User: The target is a 3-hydroxymyristoyl/3-hydroxydecanoyl-(acyl carrier protein) dehydratase from Mesonia, possibly one domain of it, and the binder is an 84-residue minibinder.

Target sequence: MKKDTLINHQLLLQLIPQKDPFVMVSELYEANENEALTGFSIHSENILNHDDHFSEAGLIEHMAQSVALQDGYLAYQAKETEAKIGYIGAIKTAKFHRLPHIGEKIFTQVSLIQEFMGIKLSKIEVRDEKEKLIASAEIKTAIAPS

Starting binder: MSREEIEKKLRELLEKEDPKGIKDFFDKLMPREGFGNDVIRHFFILKFVASLDPSKKEELEKLKEKVIKKVVSKVEEYAKEQNQ

Modelled complex:
């Protein structure tokens, strides 16, 4: 599946707090307050690979950075001058059906479950190019100025 | 600090599970970069994965070692840039 990105990669890197070598998200395809769709290509030099595949730790980082990218993009569209940083408060219901191999591209749906007083609970679903579910989690983040 | 001293201190802080110590350490070494928060988050995630599947212990130790080495290299790169 091929989709147009909402932003170029240079801007994407400005919208998340992570820096190389810890960046684990490559594209943003869709984003609003309720949902986002991101992409990530598994390169051989990725620090969170193990043997020939992306690790569970890598997938969790990717999920968290997808939420952060959604938040950063929304702030960018609202022309906010201060970055807001989401802190991981909890990771719930993490499931890993398989680990993507080096060379694969993954696509990740973020869906807002609820938000109350600066705490956001999101459902994250990671799928391969054939739209088969690879992994999922629910992640609570606290949003605060940087 | 030498590369060896940075690595030793980082390993001590990780063993103590001291996120404030990690943040303070990197705030001194790399002021205004926020790098300590990245380090804290990565090791929190590695610990979380280990709690889900103890059979992954060796894999996670190898990943931890890769992350430690990369973190130390990042500090060295930063120091070189400040001295130029």
């Amino acid at each position: 599946m091929k989709k147009d990105t909402l932003i170029n990669h240079q801007l994407l890197l400005q919208l998340i707090p992570q820096k190389d070598p810890f960046v684990m998200v490559s594209e943003l395809y869709e984003a609003n307050e309720n949902e986002a769709l991101t992409g990530f290509s598994i390169h051989s030099e990725n620090i969170l690979n193990h043997d020939d595949h992306f690790s569970e730790a890598g997938l969790i980082e990717h999920m968290a950075q997808s939420v952060a990218l959604q938040d950063g993009y929304l702030a960018y569209q609202a022309k906010e001058t201060e970055a807001k940083i989401g802190y991981i408060g909890a990771i719930k219901t993490a499931k890993f059906h398989r680990l993507p191999h080096i060379g694969e591209k993954i696509f990740t749906q973020v869906s807002l479950i609820q938000e109350f007083m600066g705490i956001k609970l999101s459902k994250i679903e990671v799928r391969d190019e054939k739209e088969k579910l690879i992994a999922s989690a629910e992640i609570k983040t606290a949003i605060a100025p940087s | 600090m030498s590369r060896e001293e940075i690595e030793k201190k980082l390993r001590e802080l990780l063993e103590k599970e001291d996120p404030k110590g990690i943040k303070d350490f990197f705030d001194k070494l790399m002021p205004r970069e926020g790098f300590g928060n990245d380090v804290i988050r990565h090791f929190f995630i590695l610990k979380f994965v280990a709690s889900l599947d103890p059979s992954k212990k060796e894999e996670l130790e190898k990943l931890k070692e890769k992350v430690i080495k990369k973190v130390v290299s990042k500090v060295e790169e930063y120091a070189k840039e400040q001295n130029q």

What is the site like?

Reply: The target offers a helical stretch with Glu56, Ala57, Ile60 and Glu61, strand residues including Ile88 and Ile91, and loops carrying Pro21, Phe22, Ile47 and Leu48. The binder meets this greasy, partly acidic surface with helices 3 and 4. Every structure and outcome here is computed, and no binding has been measured.

User: What does p.Lys66Trp do in helix 4?

Reply: It is predicted to impair binding. Binder Lys66 lies against target Ile47 and hydrogen-bonds to the backbone of Ile47 and Asn49. A rigid indole may be unable to do the same, though the variant has no reliable placement to inspect.

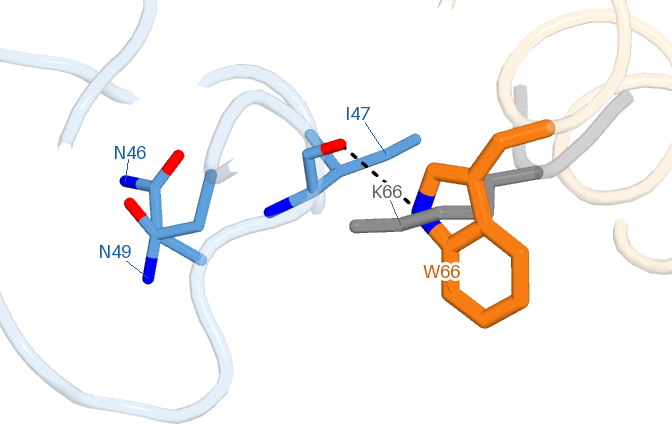
Binder p.Lys66Trp near target Asn46, Ile47 and Asn49, with the old side chain gray, the new one orange and target residues blue. Here and below, any dashes link polar atoms that lie close in one sampled model; only those that persist from model to model count as bonds in the text.

User: And p.Arg41Phe, p.Phe48Trp and p.Lys66Glu together?

Reply: They are predicted to impair binding severely, leaving the docking uncertain. In helix 3, binder Arg41 gives up a salt bridge to target Glu61, and Phe48, which rests on target Ile91, grows bulkier. Position 66 also reverses charge, so blame cannot be assigned.

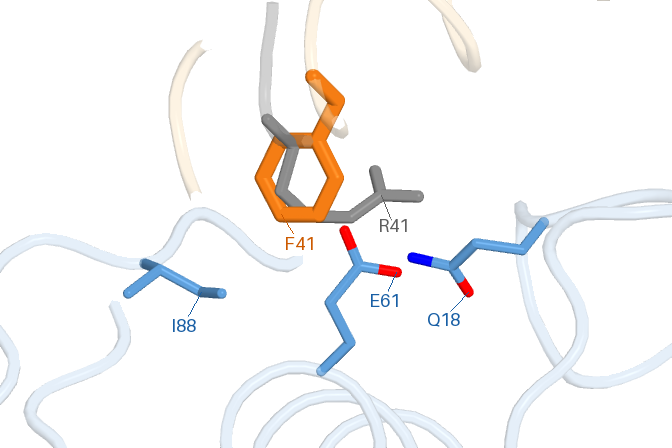
Binder p.Arg41Phe with target Gln18, Glu61 and Ile88.

User: What about p.Phe35His, p.Ile45Val, p.Lys56Glu and p.Leu63Gln?

Reply: This set is predicted to impair binding, and no dependable complex emerges. Binder Phe35, Ile45 and Leu63 cover target Phe22, Ile60 and Leu48 respectively, and each becomes smaller or more polar. Binder Lys56 pairs with target Glu56, which a glutamate would probably repel.

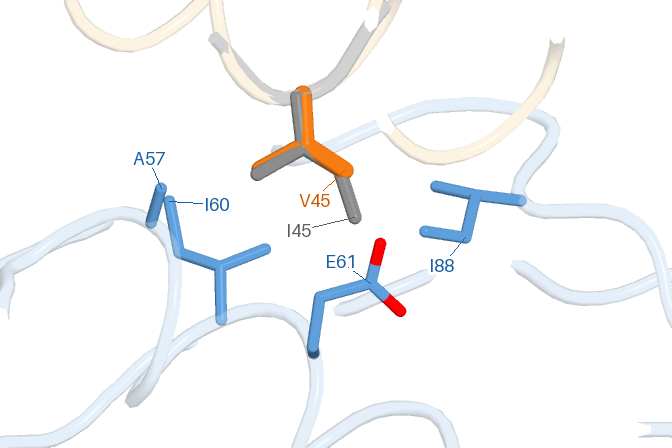
Binder p.Ile45Val with target Ala57, Ile60, Glu61 and Ile88.

User: How does p.Lys66Val fare?

Reply: It is predicted to impair binding. The placement is unresolved, but valine's side chain cannot donate lysine's hydrogen bonds to the target loop at Ile47 and Asn49.

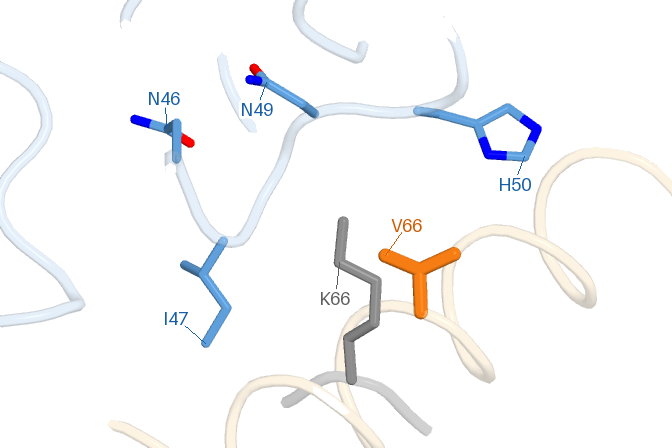
Binder p.Lys66Val with target Ile47, Asn49 and His50.

User: And p.Lys66Arg?

Reply: Predicted binding is essentially unchanged. Arginine keeps both backbone hydrogen bonds and the contact with target Ile47, although binder Lys74 leaves target Pro21. Alongside tryptophan and valine, this suggests that position 66 suits a long, flexible, positive donor. The starting design remains the incumbent.

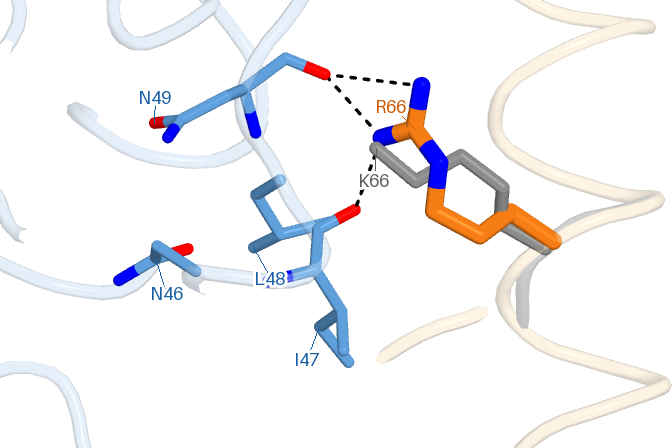
Binder p.Lys66Arg with target Ile47, Leu48 and Asn49.

User: What comes of p.Val67Leu in helix 4?

Reply: This mutation is predicted to improve binding, and its design becomes the incumbent. Valine touches target Phe22, whereas leucine settles against target Ile47. Its longer reach plausibly fits that hydrophobic patch better.

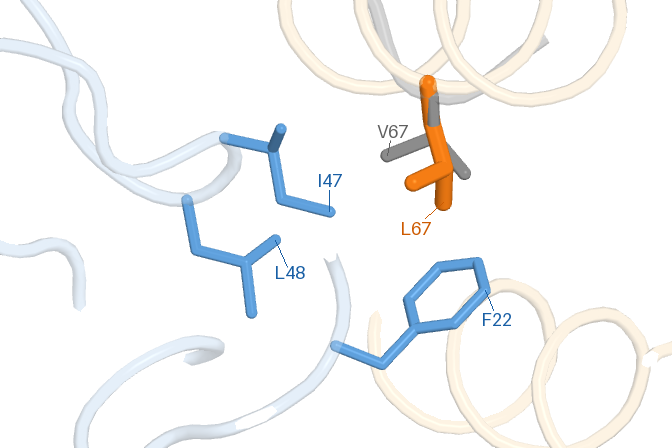
Binder p.Val67Leu with target Phe22, Ile47 and Leu48.

User: Next, p.Arg41His, p.Val49Ile, p.Lys66His and p.Leu67Ile?

Reply: The combination is predicted to impair binding greatly, and how it docks is unclear. The shorter histidines may miss target Glu61 and the Gly86 backbone from position 41, and the Asn49 backbone from 66. The isoleucines reshape side chains facing target Glu56 and Ala57 (from 49) and Ile47 (from 67).

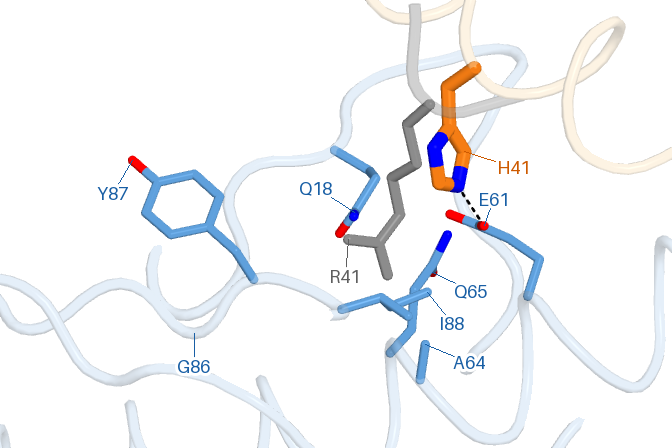
Binder p.Arg41His with target Glu61, Gly86 and Ile88.

User: What about p.Glu33Met, p.Val39Asp, p.Lys62Met and p.Leu63Gln?

Reply: These are predicted to impair binding sharply, with no trustworthy arrangement. Binder positions 33, in a loop, and 62 only graze the target. Likelier culprits are the polar replacements for binder Val39 and Leu63, which sit on target Phe22 and Leu48, though neither is tested alone.

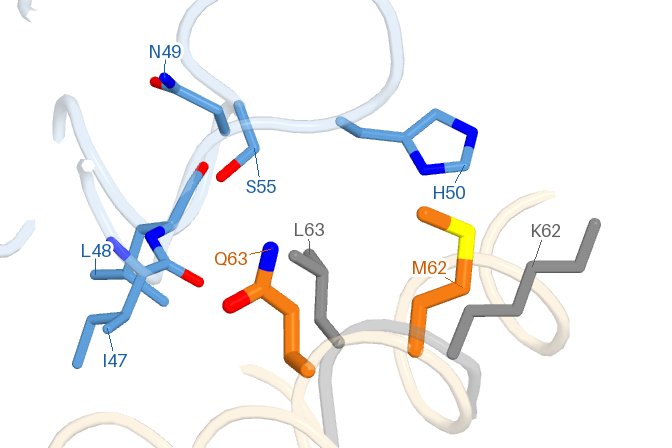
Binder p.Leu63Gln and p.Lys62Met, laid onto the earlier design's pose, with target Leu48, Asn49 and His50.

User: And p.Asp38Tyr, p.Ile45Gly, p.Phe48Tyr and p.Lys56Arg?

Reply: Together they are predicted to impair binding badly, and the complex is poorly defined. Glycine removes a side chain spanning target Ala57, Ile60, Glu61 and Ile88, and may loosen helix 3. The tyrosines add bulk near target Gln18 and a hydroxyl near Ile91, while arginine preserves the charge. Their separate effects are unknown.

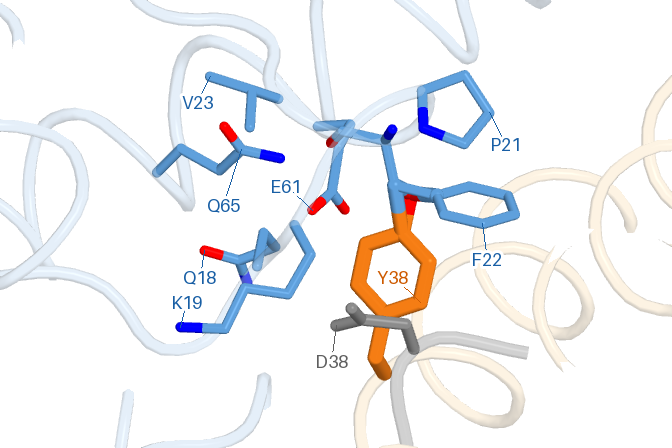
Binder p.Asp38Tyr with target Gln18, Lys19 and Phe22.

User: What do p.Arg41Glu, p.Lys66Ile and p.Lys74Gln do?

Reply: They are predicted to impair binding. Binder Glu41 puts like charge beside target Glu61, Ile66 loses the hydrogen bond to target Asn49, and Gln74 keeps target Pro21 but drops a salt bridge to Asp20. New contacts with target Lys19, Tyr87 and Ile91 apparently do not compensate.

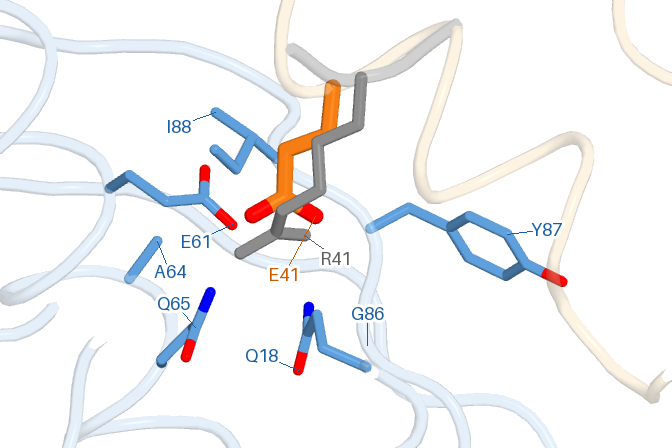
Binder p.Arg41Glu with target Glu61, Gly86 and Ile88.

User: How about p.Lys56His alone?

Reply: That single mutation is predicted to impair binding dramatically. Histidine is shorter and mostly neutral, so it probably cannot sustain the salt bridge to target Glu56. No credible docking remains to confirm this.

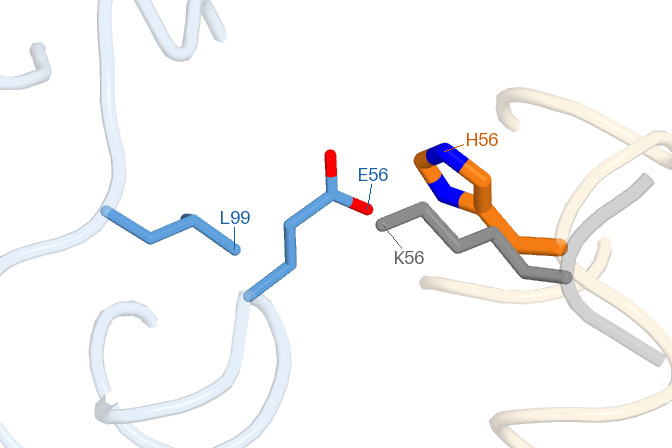
Binder p.Lys56His with target Glu56 and Leu99.

User: What happens with p.Glu33Ser, p.Arg41Gln, p.His42Asn and p.Glu59Val?

Reply: The set is predicted to improve binding, and all four enter the incumbent. Binder Gln41 trades the salt bridge for hydrogen bonds to target Glu61 and the Ile88 backbone. Val59 stays on target His50 while removing a negative charge near Glu56. Asn42 keeps target Phe22 but leaves Glu61, and Ser33 remains marginal. Binder Asn37, Phe44 and Phe48 also gain contacts with target Tyr87, Ile88 and Ala94 respectively. No single mutation can take the credit.

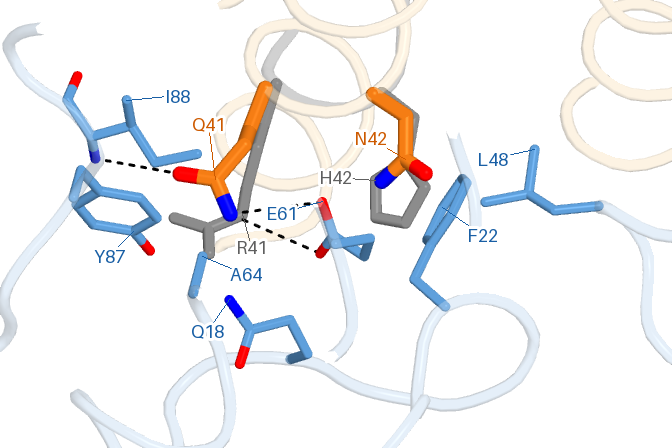
Binder p.Arg41Gln and p.His42Asn with target Phe22, Glu61 and Ile88.

User: And p.Phe44Ala, p.Phe48Leu and p.Leu67Lys?

Reply: This round is predicted to impair binding heavily, and the binder sits differently. Its two phenylalanines cover target Ile88, Ile91 and Ala94, but their smaller replacements end up elsewhere: Ala44 on target Leu48, and binder Leu48 on target Phe22 and Ile47. Lys67 finds no stable partner. These hydrophobic side chains may jointly fix the orientation.

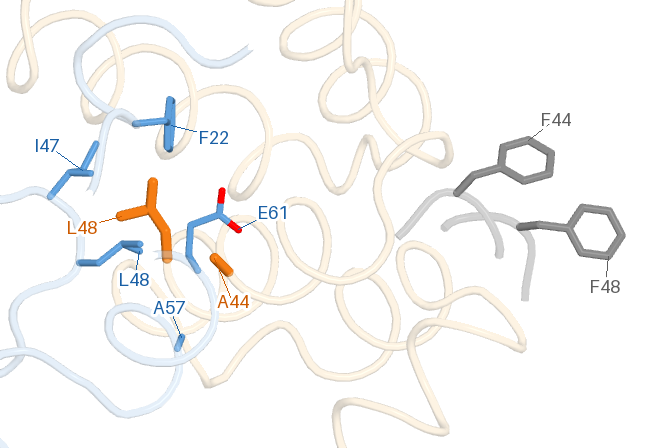
Binder p.Phe48Leu and p.Phe44Ala, with the old binder laid onto the new pose, near target Phe22, Ile47 and Leu48.

User: What about p.Asp38Tyr, p.Leu46Tyr, p.Lys56Arg and p.Lys74Arg?

Reply: They are predicted to impair binding. Binder Tyr38 reaches target Glu61 and shifts its backbone hydrogen bond from Lys19 to Phe22, Tyr46 lies on target Leu48 and Ala57, and Arg56 keeps its salt bridge. However, Arg74 loses target Asp20 and Pro21, and binder Phe48 and Val49 leave target Ile60 and Ala57. The added bulk may disturb the existing fit.

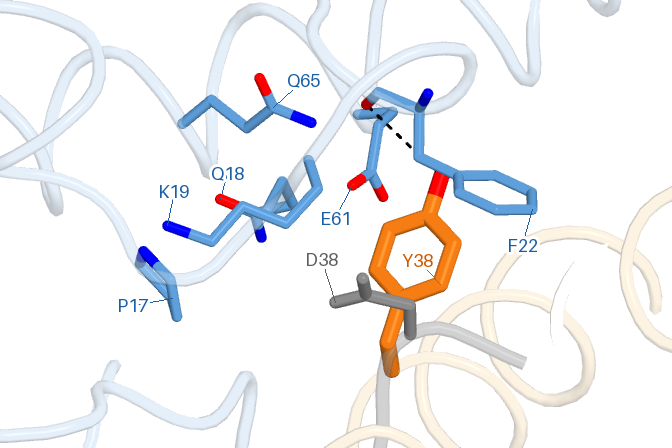
Binder p.Asp38Tyr with target Gln18, Lys19, Phe22 and Glu61.

User: How do p.Phe35Leu, p.Asn37His and p.Lys74Val fare?

Reply: These are predicted to improve binding and are carried forward. Where binder Asn37 touches only target Tyr87, histidine adds Pro17, Ile85 and a hydrogen bond to the Gly86 backbone. Leu35 retains target Phe22, which binder Leu67 now also reaches, and Val74 keeps Pro21 without the Asp20 salt bridge. Some contacts go, including binder Gln41's bond to the target Ile88 backbone. Histidine's wider footprint is a plausible but unisolated cause.

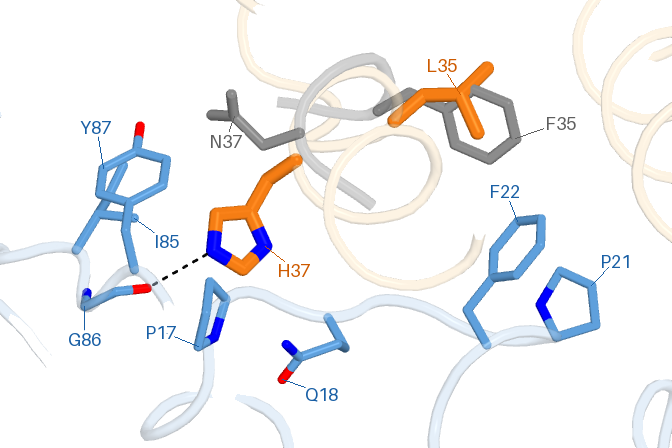
Binder p.Asn37His and p.Phe35Leu with target Pro17, Phe22, Ile85, Gly86 and Tyr87.

User: And p.Leu35Met, p.Leu46Lys, p.Lys56Asp and p.Leu67Glu?

Reply: The group is predicted to impair binding steeply, with no settled placement. Binder Asp56 would face the like-charged target Glu56, and Glu67 would bring charge into the greasy patch of target Phe22, Ile47 and Leu48. Methionine stays hydrophobic and position 46 is peripheral, so those seem lesser suspects.

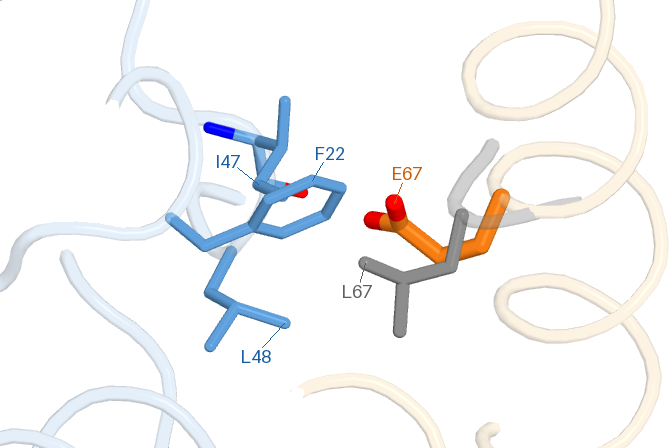
Binder p.Leu67Glu, laid onto the earlier design's pose, with target Phe22, Ile47 and Leu48.

User: What of p.Phe44Asn, p.Phe48Trp, p.Lys56Leu and p.Lys66Arg?

Reply: They are predicted to impair binding markedly. Binder Asn44 lets go of target Ile88 and Ile91, and Leu56 touches target Glu56 without a salt bridge. Those losses probably dominate, since Trp48 keeps its partners and adds target Ile60, while Arg66 preserves its hydrogen bonds.

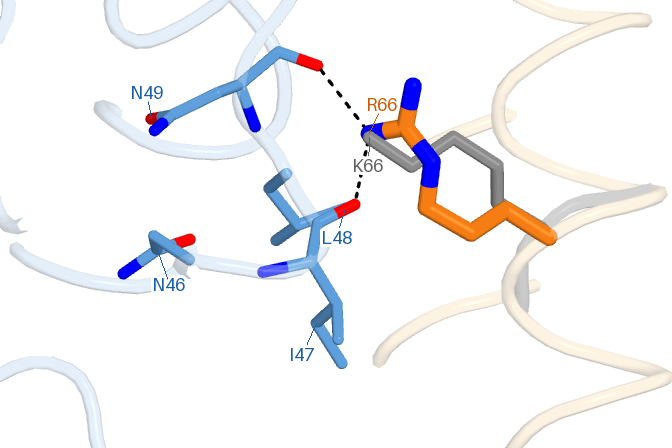
Binder p.Lys66Arg with target Ile47, Leu48 and Asn49.

User: What does p.Lys23Leu do in helix 2?

Reply: It leaves predicted binding about level, so the incumbent stays. Both side chains merely brush target Tyr87, probably too lightly for their chemistry to matter.

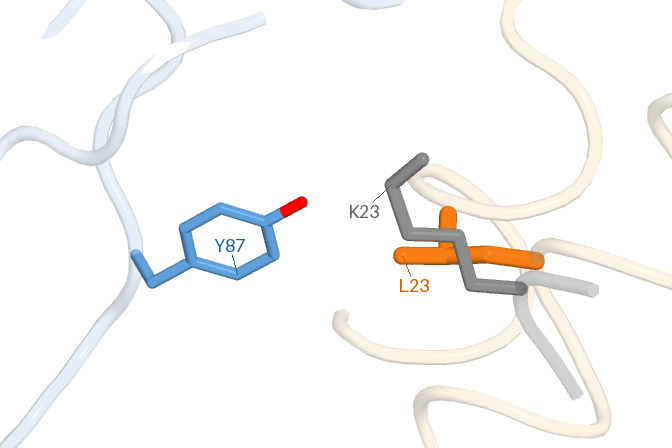
Binder p.Lys23Leu with target Tyr87.

User: And p.Lys62Ala in helix 4?

Reply: No appreciable change in binding is predicted, and the mutation is not kept. Lysine and alanine alike only skim target His50.

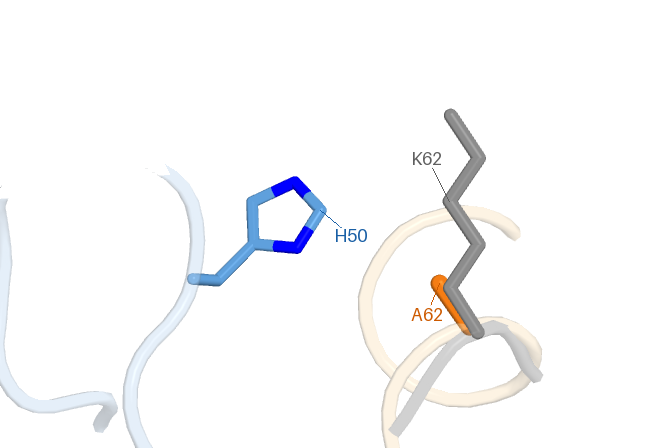
Binder p.Lys62Ala with target His50.

User: Which design is best overall?

Reply: The incumbent, carrying p.Glu33Ser, p.Phe35Leu, p.Asn37His, p.Arg41Gln, p.His42Asn, p.Glu59Val, p.Val67Leu and p.Lys74Val. It is predicted to bind far better than the start, with a confidently modelled interface.

Its sequence is: MSREEIEKKLRELLEKEDPKGIKDFFDKLMPRSGLGHDVIQNFFILKFVASLDPSKKEVLEKLKEKLIKKVVSVVEEYAKEQNQ

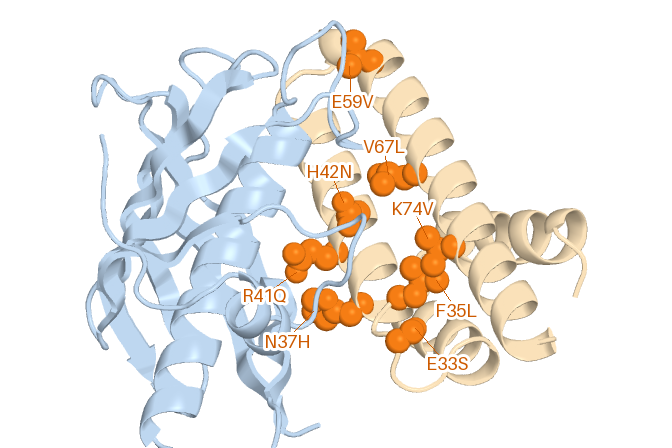
The final complex, with the target pale blue, the binder pale orange and side chains that differ from the start as orange spheres.

User: So what does this target want from a binder?

Reply: The predictions favor hydrophobic coverage held in place by a few polar contacts. On binder helix 3, that means Phe44 and Phe48 over the target's Ile88, Ile91 and Ala94 patch, with Ile45 and Val49 against the helix around Ala57. Binder Leu35, Leu63 and Leu67 cover target Phe22, Ile47 and Leu48.

Single mutations give the firmest lessons: leucine over valine at binder position 67, lysine over histidine at 56 opposite target Glu56, and lysine or arginine at 66 for the target's Ile47 and Asn49 backbone. Binder His37 by target Tyr87, Gln41 by Glu61, Val59 by His50 and Val74 by Pro21 are favored only within combinations. Binder positions 23 and 62 look tolerant.

The predictions argue against acidic side chains facing target Glu56 or Glu61, against shrinking the hydrophobic anchors or making them polar, and against trading away the long positive side chains at binder positions 56 and 66.